The target is egg-white cystatin.

Target sequence: MSFGWGLALFCYLSLWDLARTSNVLYLEKPNSTTRPGFPRPMNTNDPGVRRAARFGVYRYNNSSNDIFLFKESCITKAMVQVVRGLKYMLNVEIGRTVCDKRGHSNLDSCDFQKKKKLQQMFRCYFEVWTVPWLQRVQVLLALCH

Starting minibinder sequence: DDFDDFFDDDDDDDLSFEDLLMVFGKEMMKFEKKARKNGKVSGSDFVKALKKKLSDKQFKKFYKFIKYLMGEEYDSEEEGIMDFYEYMMQ

Folding the sequences together gives this model.
Amino acid sequence: MSFGWGLALFCYLSLWDLARTSNVLYLEKPNSTTRPGFPRPMNTNDPGVRRAARFGVYRYNNSSNDIFLFKESCITKAMVQVVRGLKYMLNVEIGRTVCDKRGHSNLDSCDFQKKKKLQQMFRCYFEVWTVPWLQRVQVLLALCH
Amino acid sequence: DDFDDFFDDDDDDDLSFEDLLMVFGKEMMKFEKKARKNGKVSGSDFVKALKKKLSDKQFKKFYKFIKYLMGEEYDSEEEGIMDFYEYMMQ
């Protein structure tokens, strides 16, 4: 409880702080100003789904204190919704890789840890909003446990 | 590998929906600029402009996905494209 509570609270507060202190002043706009469409299932192999999952992974790695980078291992569910762009709602399993977080590694070339004591997996829920014609991507929510 | 992969191996470009949506969104922004300057623009003009930017295969793929996302059947391609346009602007 205490570990899960602390992480969830800090993640929630960190998202709010990023929205207020970063140059991303429009984190709240997709949910407050538009009439959203209905969420629809999406193929987990869809290129847009895979790109959105990777952005969620980037968010996780940016806030993680782990020595190694994590990478998406499986997208288990994908939903998409039209909200002045596309909002992806993804269930993603992520695993620790052999790549050092402080290295200049491309995640695509990072293999998962093979030594059992170094292996770690988390189940994550990501919400990722994309506006392709504006070249904007925002990770609205990243919850991993 | 099966026989369907052989028929689908006509990769002339990345046919991702997000790439097609980028083309749509850029055209939409052009038409919104014209609408602010000249009043209204016609949906038929927008659809014609969009069809000039996309191949027939790309347009059919895009329109099929729009129908999926909107959950609607339309009497015409123009109706469906312009319904999606309104959703994307509001």

All structures and effects on binding described here are computed predictions, not measurements.

## Candidate 1: Met22 to Glu

The first substitution is glutamate in place of Met22, a residue of binder helix 2 that rests against target Pro132. The binder bearing it is predicted to engage the target more tightly than the starting design does.

Glu22 keeps the Pro132 contact, reaches target Trp133 and hydrogen-bonds to target Gln135. The added polar contact probably helps. This candidate becomes the parent, the design on which further substitutions are made.

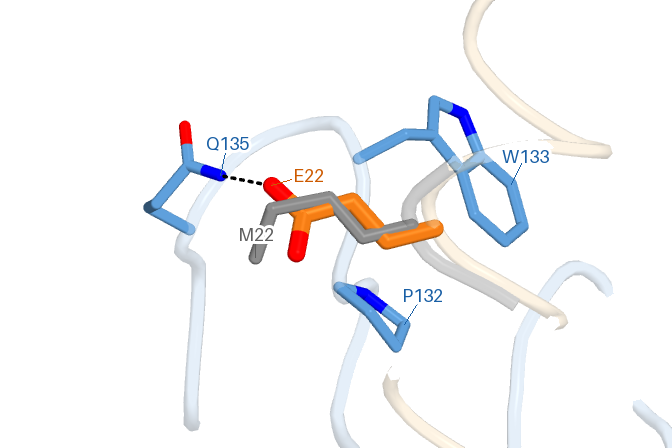
Glutamate (orange) in place of binder Met22 (gray), with target Pro132, Trp133 and Gln135 in blue. Only one of the repeated predictions is pictured each time, with dashes for its possible hydrogen bonds; a bond that most other predictions lack is treated as absent in the text.

## Candidate 2: Leu69 to Phe

Phenylalanine goes in place of Leu69, which extends from binder helix 4 to target Arg40 and Val82. The computed verdict is that this stabilizes binding.

Phe69 keeps both contacts and adds target Met42 and Val80, suggesting that the ring covers this largely nonpolar patch better. Elsewhere, binder Phe17 gains target Val82, and binder Tyr87 loses a hydrogen bond to the target's Arg35 backbone. Phe69 is carried forward.

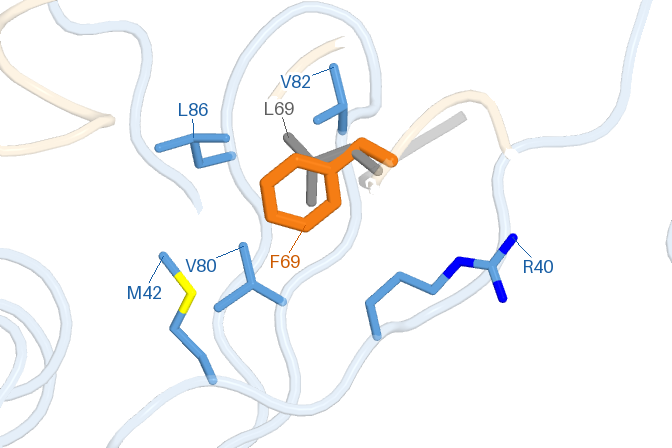
Phenylalanine in place of binder Leu69, with target Arg40, Met42, Val80, Val82 and Leu86.

## Candidate 3: Tyr68 to Trp

This candidate has tryptophan in place of Tyr68 in binder helix 4. The tyrosine lies against target Arg40, hydrogen-bonds to it through its own backbone, and also bonds to the backbone of target Pro41. The variant is modelled as highly detrimental.

Trp68 still touches Arg40 but makes neither hydrogen bond. Despite some new contacts elsewhere, binder Phe65 and Phe69 both lose target Met42. The larger ring likely cannot reproduce tyrosine's bonding geometry, and Tyr68 stays.

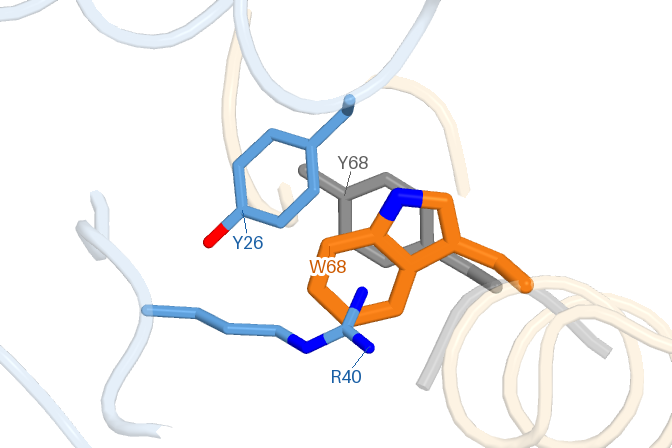
Tryptophan in place of binder Tyr68, with target Tyr26 and Arg40 and the parent overlaid on the new pose.

## Candidate 4: Phe69 to Ala

Alanine goes in place of binder Phe69, whose ring spans target Arg40, Met42, Val80 and Val82. Compared with the parent, the predicted binding outcome is a loss.

Ala69 only grazes target Phe38, Arg40 and Val82, and binder Phe17 and Phe65 each lose a contact. A methyl group appears too small for this patch, so the parent keeps Phe69.

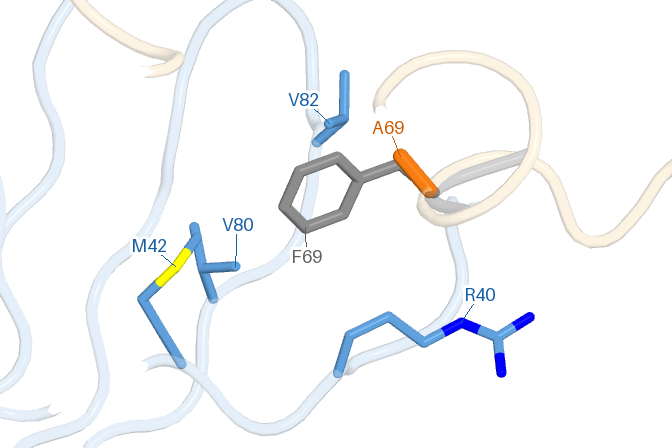
Alanine in place of binder Phe69, with target Arg40, Met42, Val80 and Val82.

## Candidate 5: Asp19 to Ile

The substitution is isoleucine in place of Asp19, which forms a salt bridge from binder helix 2 to target Arg51. It is expected to leave the strength of the complex about unchanged.

Ile19 makes only faint contact with Arg51. The bridge seems dispensable in this parent, perhaps because water competes for its charges. Asp19 is retained.

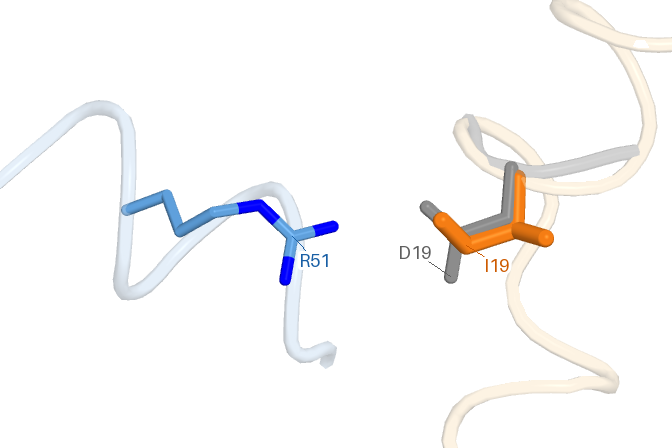
Isoleucine in place of binder Asp19, with target Arg51 and the parent overlaid on the new pose.

## Candidate 6: Met29 to Trp

Tryptophan goes in place of Met29, a binder helix 2 residue that just brushes target Trp133. The predicted interaction suffers badly.

Trp29 sits more fully against Trp133, and new polar contacts appear elsewhere, including a salt bridge from binder Glu72 to target Arg35. These contacts do not explain the loss. The parent stands.

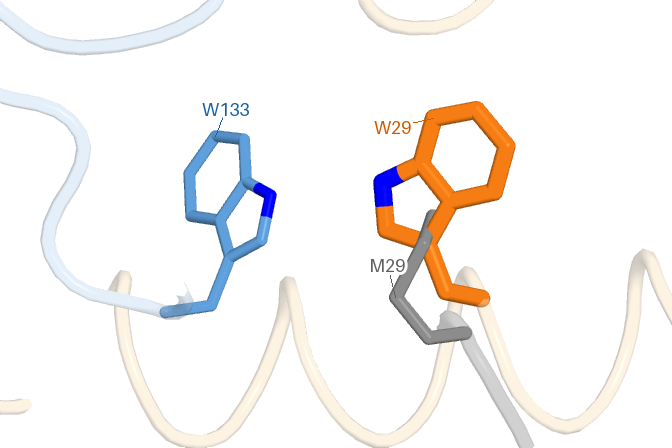
Tryptophan in place of binder Met29, with target Trp133.

## Candidate 7: Gln90 to Thr

This candidate has threonine in place of Gln90, the binder's last residue, whose backbone hydrogen-bonds to target Arg84. It is predicted to engage the target about as tightly as the parent does.

Thr90 makes the same bond, as might be expected of a contact that does not use the side chain. The substitution is not kept.

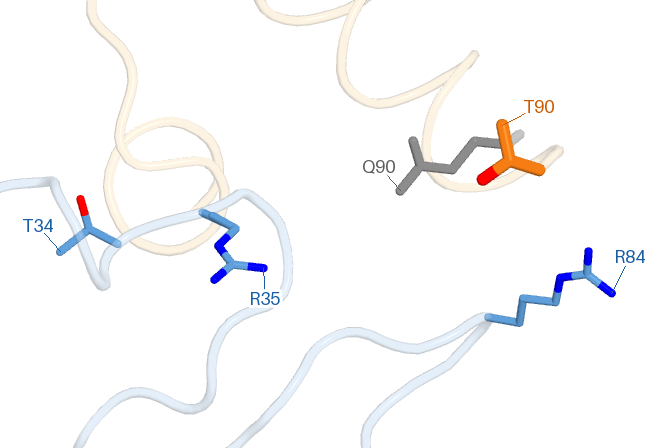
Threonine in place of binder Gln90, with target Thr34, Arg35 and Arg84.

## Candidate 8: Glu18 to Leu

Leucine goes in place of Glu18 in binder helix 2. The glutamate touches target Leu86 and Pro132 and hydrogen-bonds to target Tyr88. The computed verdict is a strong destabilization of binding.

No reliable bound arrangement emerges, so the new contacts are unknown. Leucine has neither a charge nor a hydrogen-bonding side chain, and the missing carboxylate is a plausible cause. The parent is unchanged.

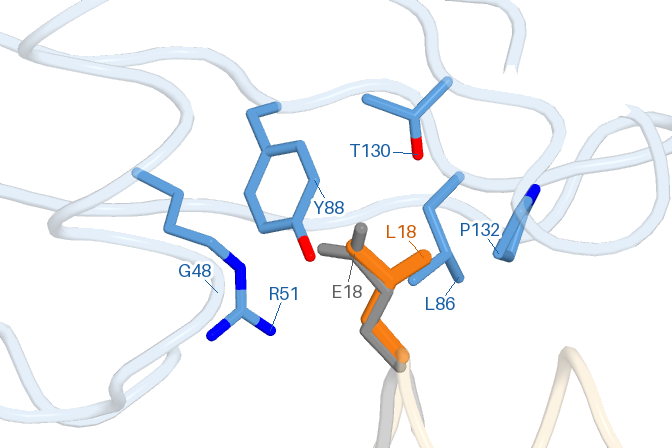
Leucine in place of binder Glu18, overlaid on the parent's pose, with target Arg51, Leu86, Tyr88 and Pro132.

## Candidate 9: Met28 to Ala

The substitution is alanine in place of Met28, which leans from binder helix 2 onto target Trp133. The variant is modelled as essentially inconsequential.

Ala28 has no consistent contact with the target, and the binder moves. Binder Met29 gains target Leu134 and binder Met88 gains target Val82 and Gly85, while binder Phe17 loses Val82. The gains may offset the losses. Met28 stays.

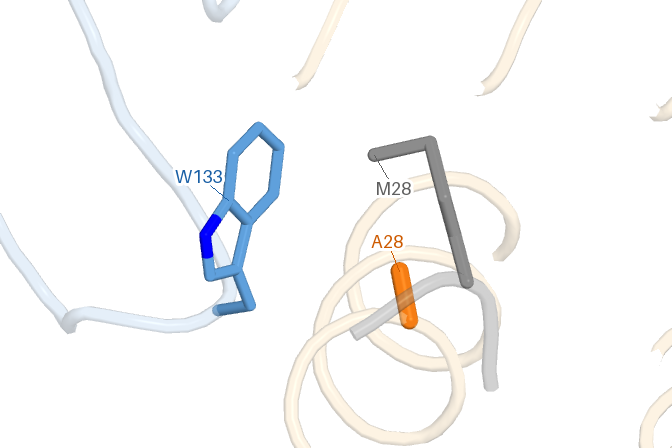
Alanine in place of binder Met28, with target Trp133.

## Candidate 10: Phe69 to Asn

Asparagine goes in place of binder Phe69, the ring covering target Arg40, Met42, Val80 and Val82. Relative to the parent, the predicted binding outcome is a large loss.

The binder cannot be placed on the target with confidence. A short polar amide is probably a poor partner for methionine and valine side chains. Phe69 is retained.

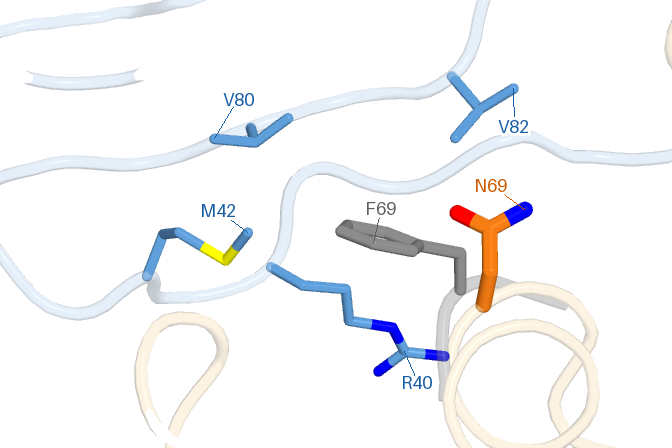
Asparagine in place of binder Phe69, overlaid on the parent's pose, with target Arg40, Met42, Val80 and Val82.

## Candidate 11: Glu18 to Asp

This candidate has aspartate in place of binder Glu18, which contacts target Leu86 and Pro132 and hydrogen-bonds to target Tyr88. The substitution is expected to strengthen the complex.

The binder repositions, and Asp18 trades those contacts for a salt bridge with target Arg51. Being one methylene shorter, it may present the same charge at a better distance for the arginine. This candidate becomes the parent.

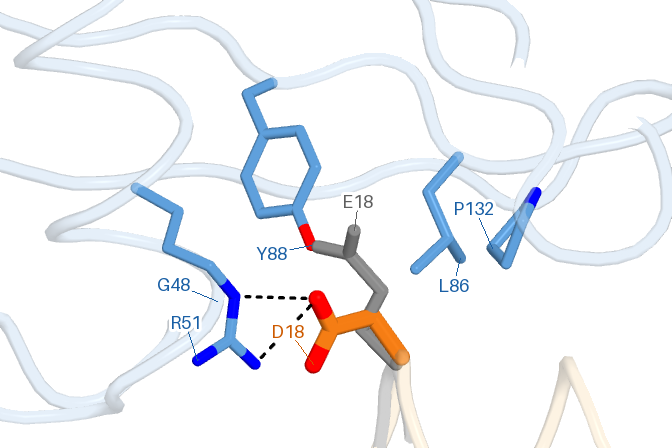
Aspartate in place of binder Glu18, with target Arg51, Leu86, Tyr88 and Pro132 and the parent overlaid on the new pose.

## Candidate 12: Phe69 to Glu

Glutamate goes in place of binder Phe69, which still lies across target Arg40, Met42, Val80 and Val82. The modelled interaction suffers severely.

The prediction gives no trustworthy placement for the binder. Although Arg40 could in principle pair with an acid, losing the ring and putting a charge against nonpolar residues likely costs more. The parent stands.

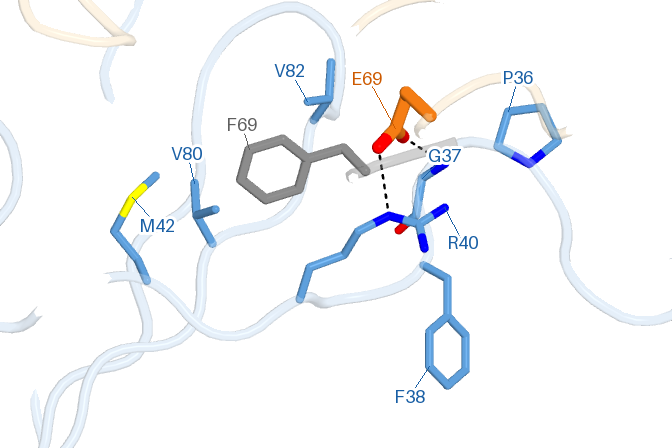
Glutamate in place of binder Phe69, with target Phe38, Arg40, Met42, Val80 and Val82.

## Candidate 13: Glu72 to Lys

The substitution is lysine in place of Glu72, a binder loop residue with no lasting target contact. The binder bearing it is predicted to hold the target about as tightly as the parent does.

The pose changes, and Lys72 only skims target Pro36. The position is probably too peripheral for a charge reversal to matter. Glu72 stays.

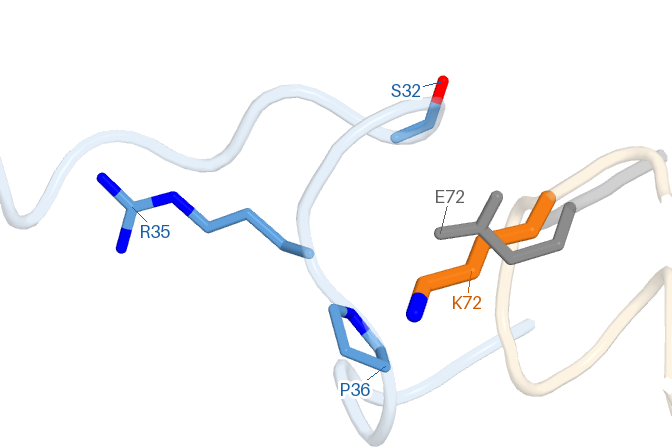
Lysine in place of binder Glu72, with target Ser32, Arg35 and Pro36.

## Candidate 14: Tyr68 to Phe

Phenylalanine goes in place of binder Tyr68, which rests on target Arg40 and hydrogen-bonds to both it and the target's Pro41 backbone. The change is computed to be strongly destabilizing for binding.

Phe68 preserves both Arg40 contacts, but the Pro41 bond disappears and the binder shifts. The two residues differ only by a hydroxyl, which suggests that its hydrogen bond helps anchor the binder. Tyr68 is retained.

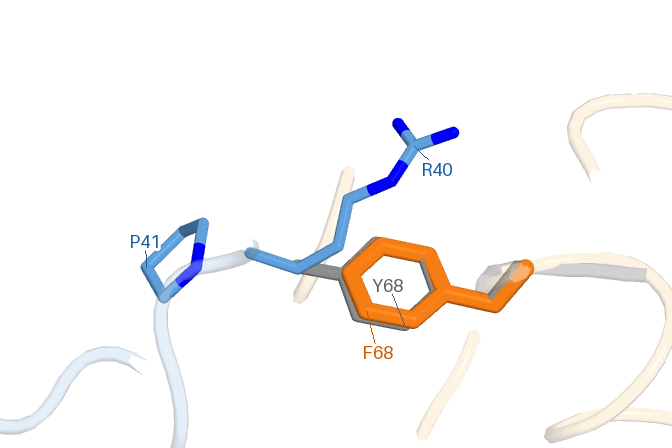
Phenylalanine in place of binder Tyr68, with target Arg40 and Pro41 and the parent overlaid on the new pose.

## Candidate 15: Asp18 to Tyr

This candidate has tyrosine in place of binder Asp18, a salt-bridge partner of target Arg51. The predicted effect is very detrimental.

Tyr18 lies against target Arg51, Thr130 and Pro132, but the bridge is gone, and binder Ser16 and Asp19 also lose their bonds to Arg51. Extra surface contact apparently cannot replace this polar network. Asp18 stays.

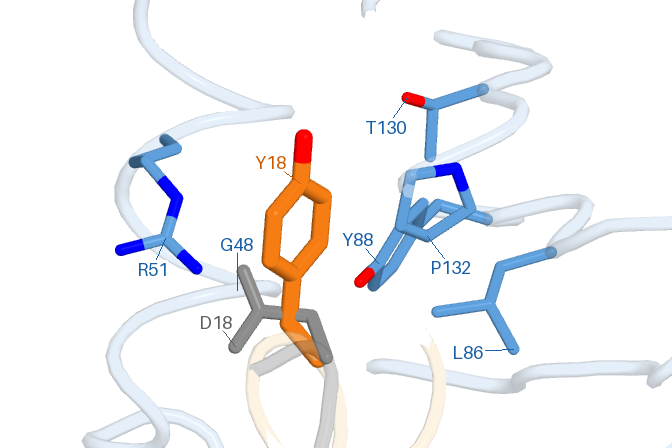
Tyrosine in place of binder Asp18, with target Arg51, Thr130 and Pro132 and the parent overlaid on the new pose.

## Candidate 16: Phe17 to Trp

Tryptophan goes in place of Phe17, which reaches from binder helix 2 to target Met42, Val82 and Leu86. Against the parent, the computed binding outcome is a large loss.

Trp17 keeps only Met42, the binder moves, and binder Phe65 loses its own contact with that residue. The indole is probably too bulky for the space that phenylalanine fills. The parent stands.

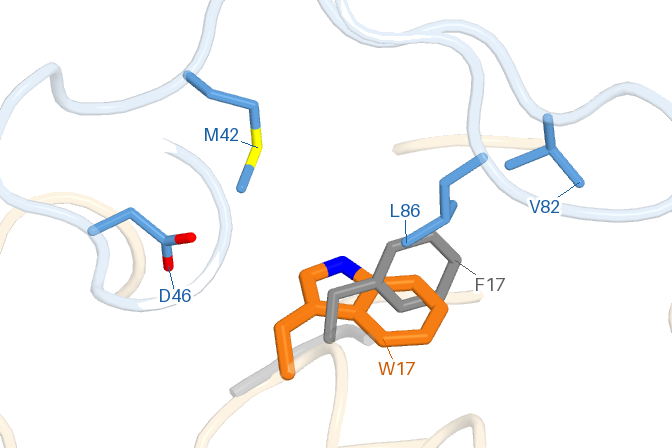
Tryptophan in place of binder Phe17, with target Met42, Asp46, Val82 and Leu86.

## Candidate 17: Ser16 to Gln

The substitution is glutamine in place of Ser16, a binder loop residue that touches target Pro47 and hydrogen-bonds to target Arg51. It is expected to weaken the complex greatly.

There is no dependable pose from which to read new contacts. Glutamine may be too long to make serine's close-range bond, and it is generally poorer at capping the start of a helix. Ser16 is retained.

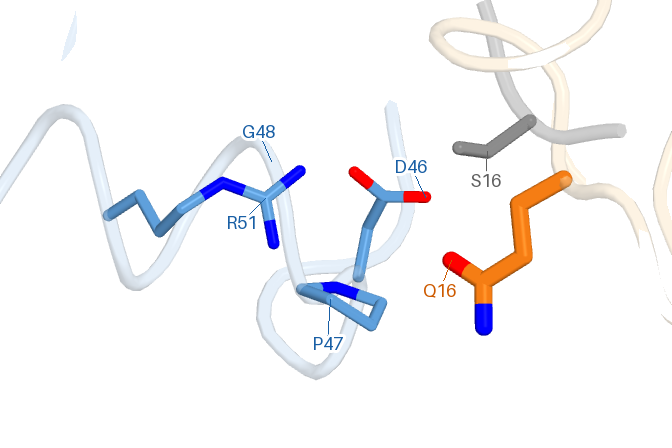
Glutamine in place of binder Ser16, with target Asp46, Pro47, Gly48 and Arg51.

## Candidate 18: Phe65 to Gln

Glutamine goes in place of Phe65, a binder helix 4 residue lying against target Met42. The predicted interaction benefits.

Gln65 makes no persistent target contact. The binder resettles, and its Phe3 and Phe7 lose contact with target Pro41 and Met42, respectively. The contacts do not account for the gain. Gln65 is carried forward.

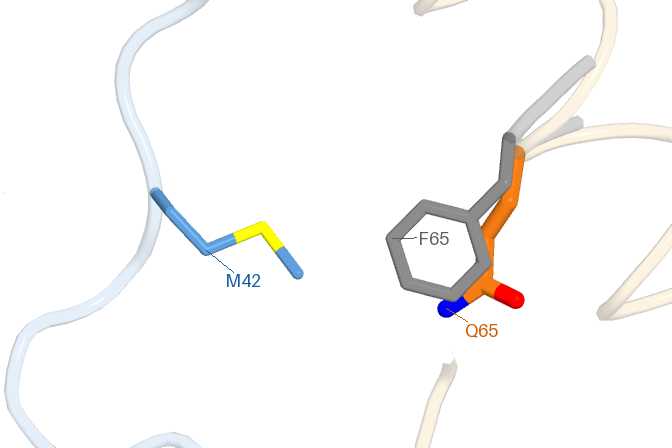
Glutamine in place of binder Phe65, with target Met42.

## The resulting design

Candidate 18 is the best design overall. It carries Asp18, Glu22, Gln65 and Phe69 and is predicted to bind far better than the starting design, with a confidently modelled interface.

Final sequence: DDFDDFFDDDDDDDLSFDDLLEVFGKEMMKFEKKARKNGKVSGSDFVKALKKKLSDKQFKKFYKQIKYFMGEEYDSEEEGIMDFYEYMMQ

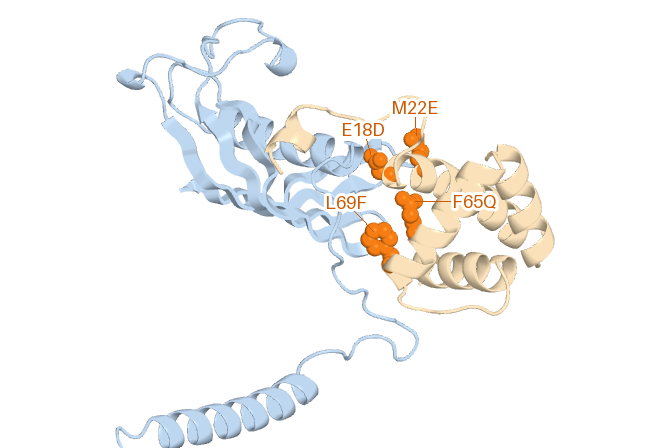
The final complex, with the target pale blue, the binder pale orange and the side chains that differ from the start as orange spheres.

## What this target wants from a binder

The predictions favor phenylalanines at binder positions 17 and 69, together covering target Met42, Val80, Val82 and Leu86. At 69, leucine and alanine do less well, and asparagine and glutamate far less well. Position 68 favors tyrosine, apparently for its hydroxyl's bond to the target's Pro41 backbone.

Around target Arg51, the predictions favor short polar side chains on the binder: serine at 16 and an acid at 18, preferably aspartate. Glutamate is preferred to methionine at binder position 22, where it reaches target Trp133 and Gln135. Glutamine is preferred to phenylalanine at 65, for unclear reasons.

Binder positions 19, 28, 72 and 90 each tolerate the one substitution tried. The predictions argue against removing the acid at 18 or the hydroxyl at 68, and against adding bulk with glutamine at 16 or tryptophan at 17, 29 or 68.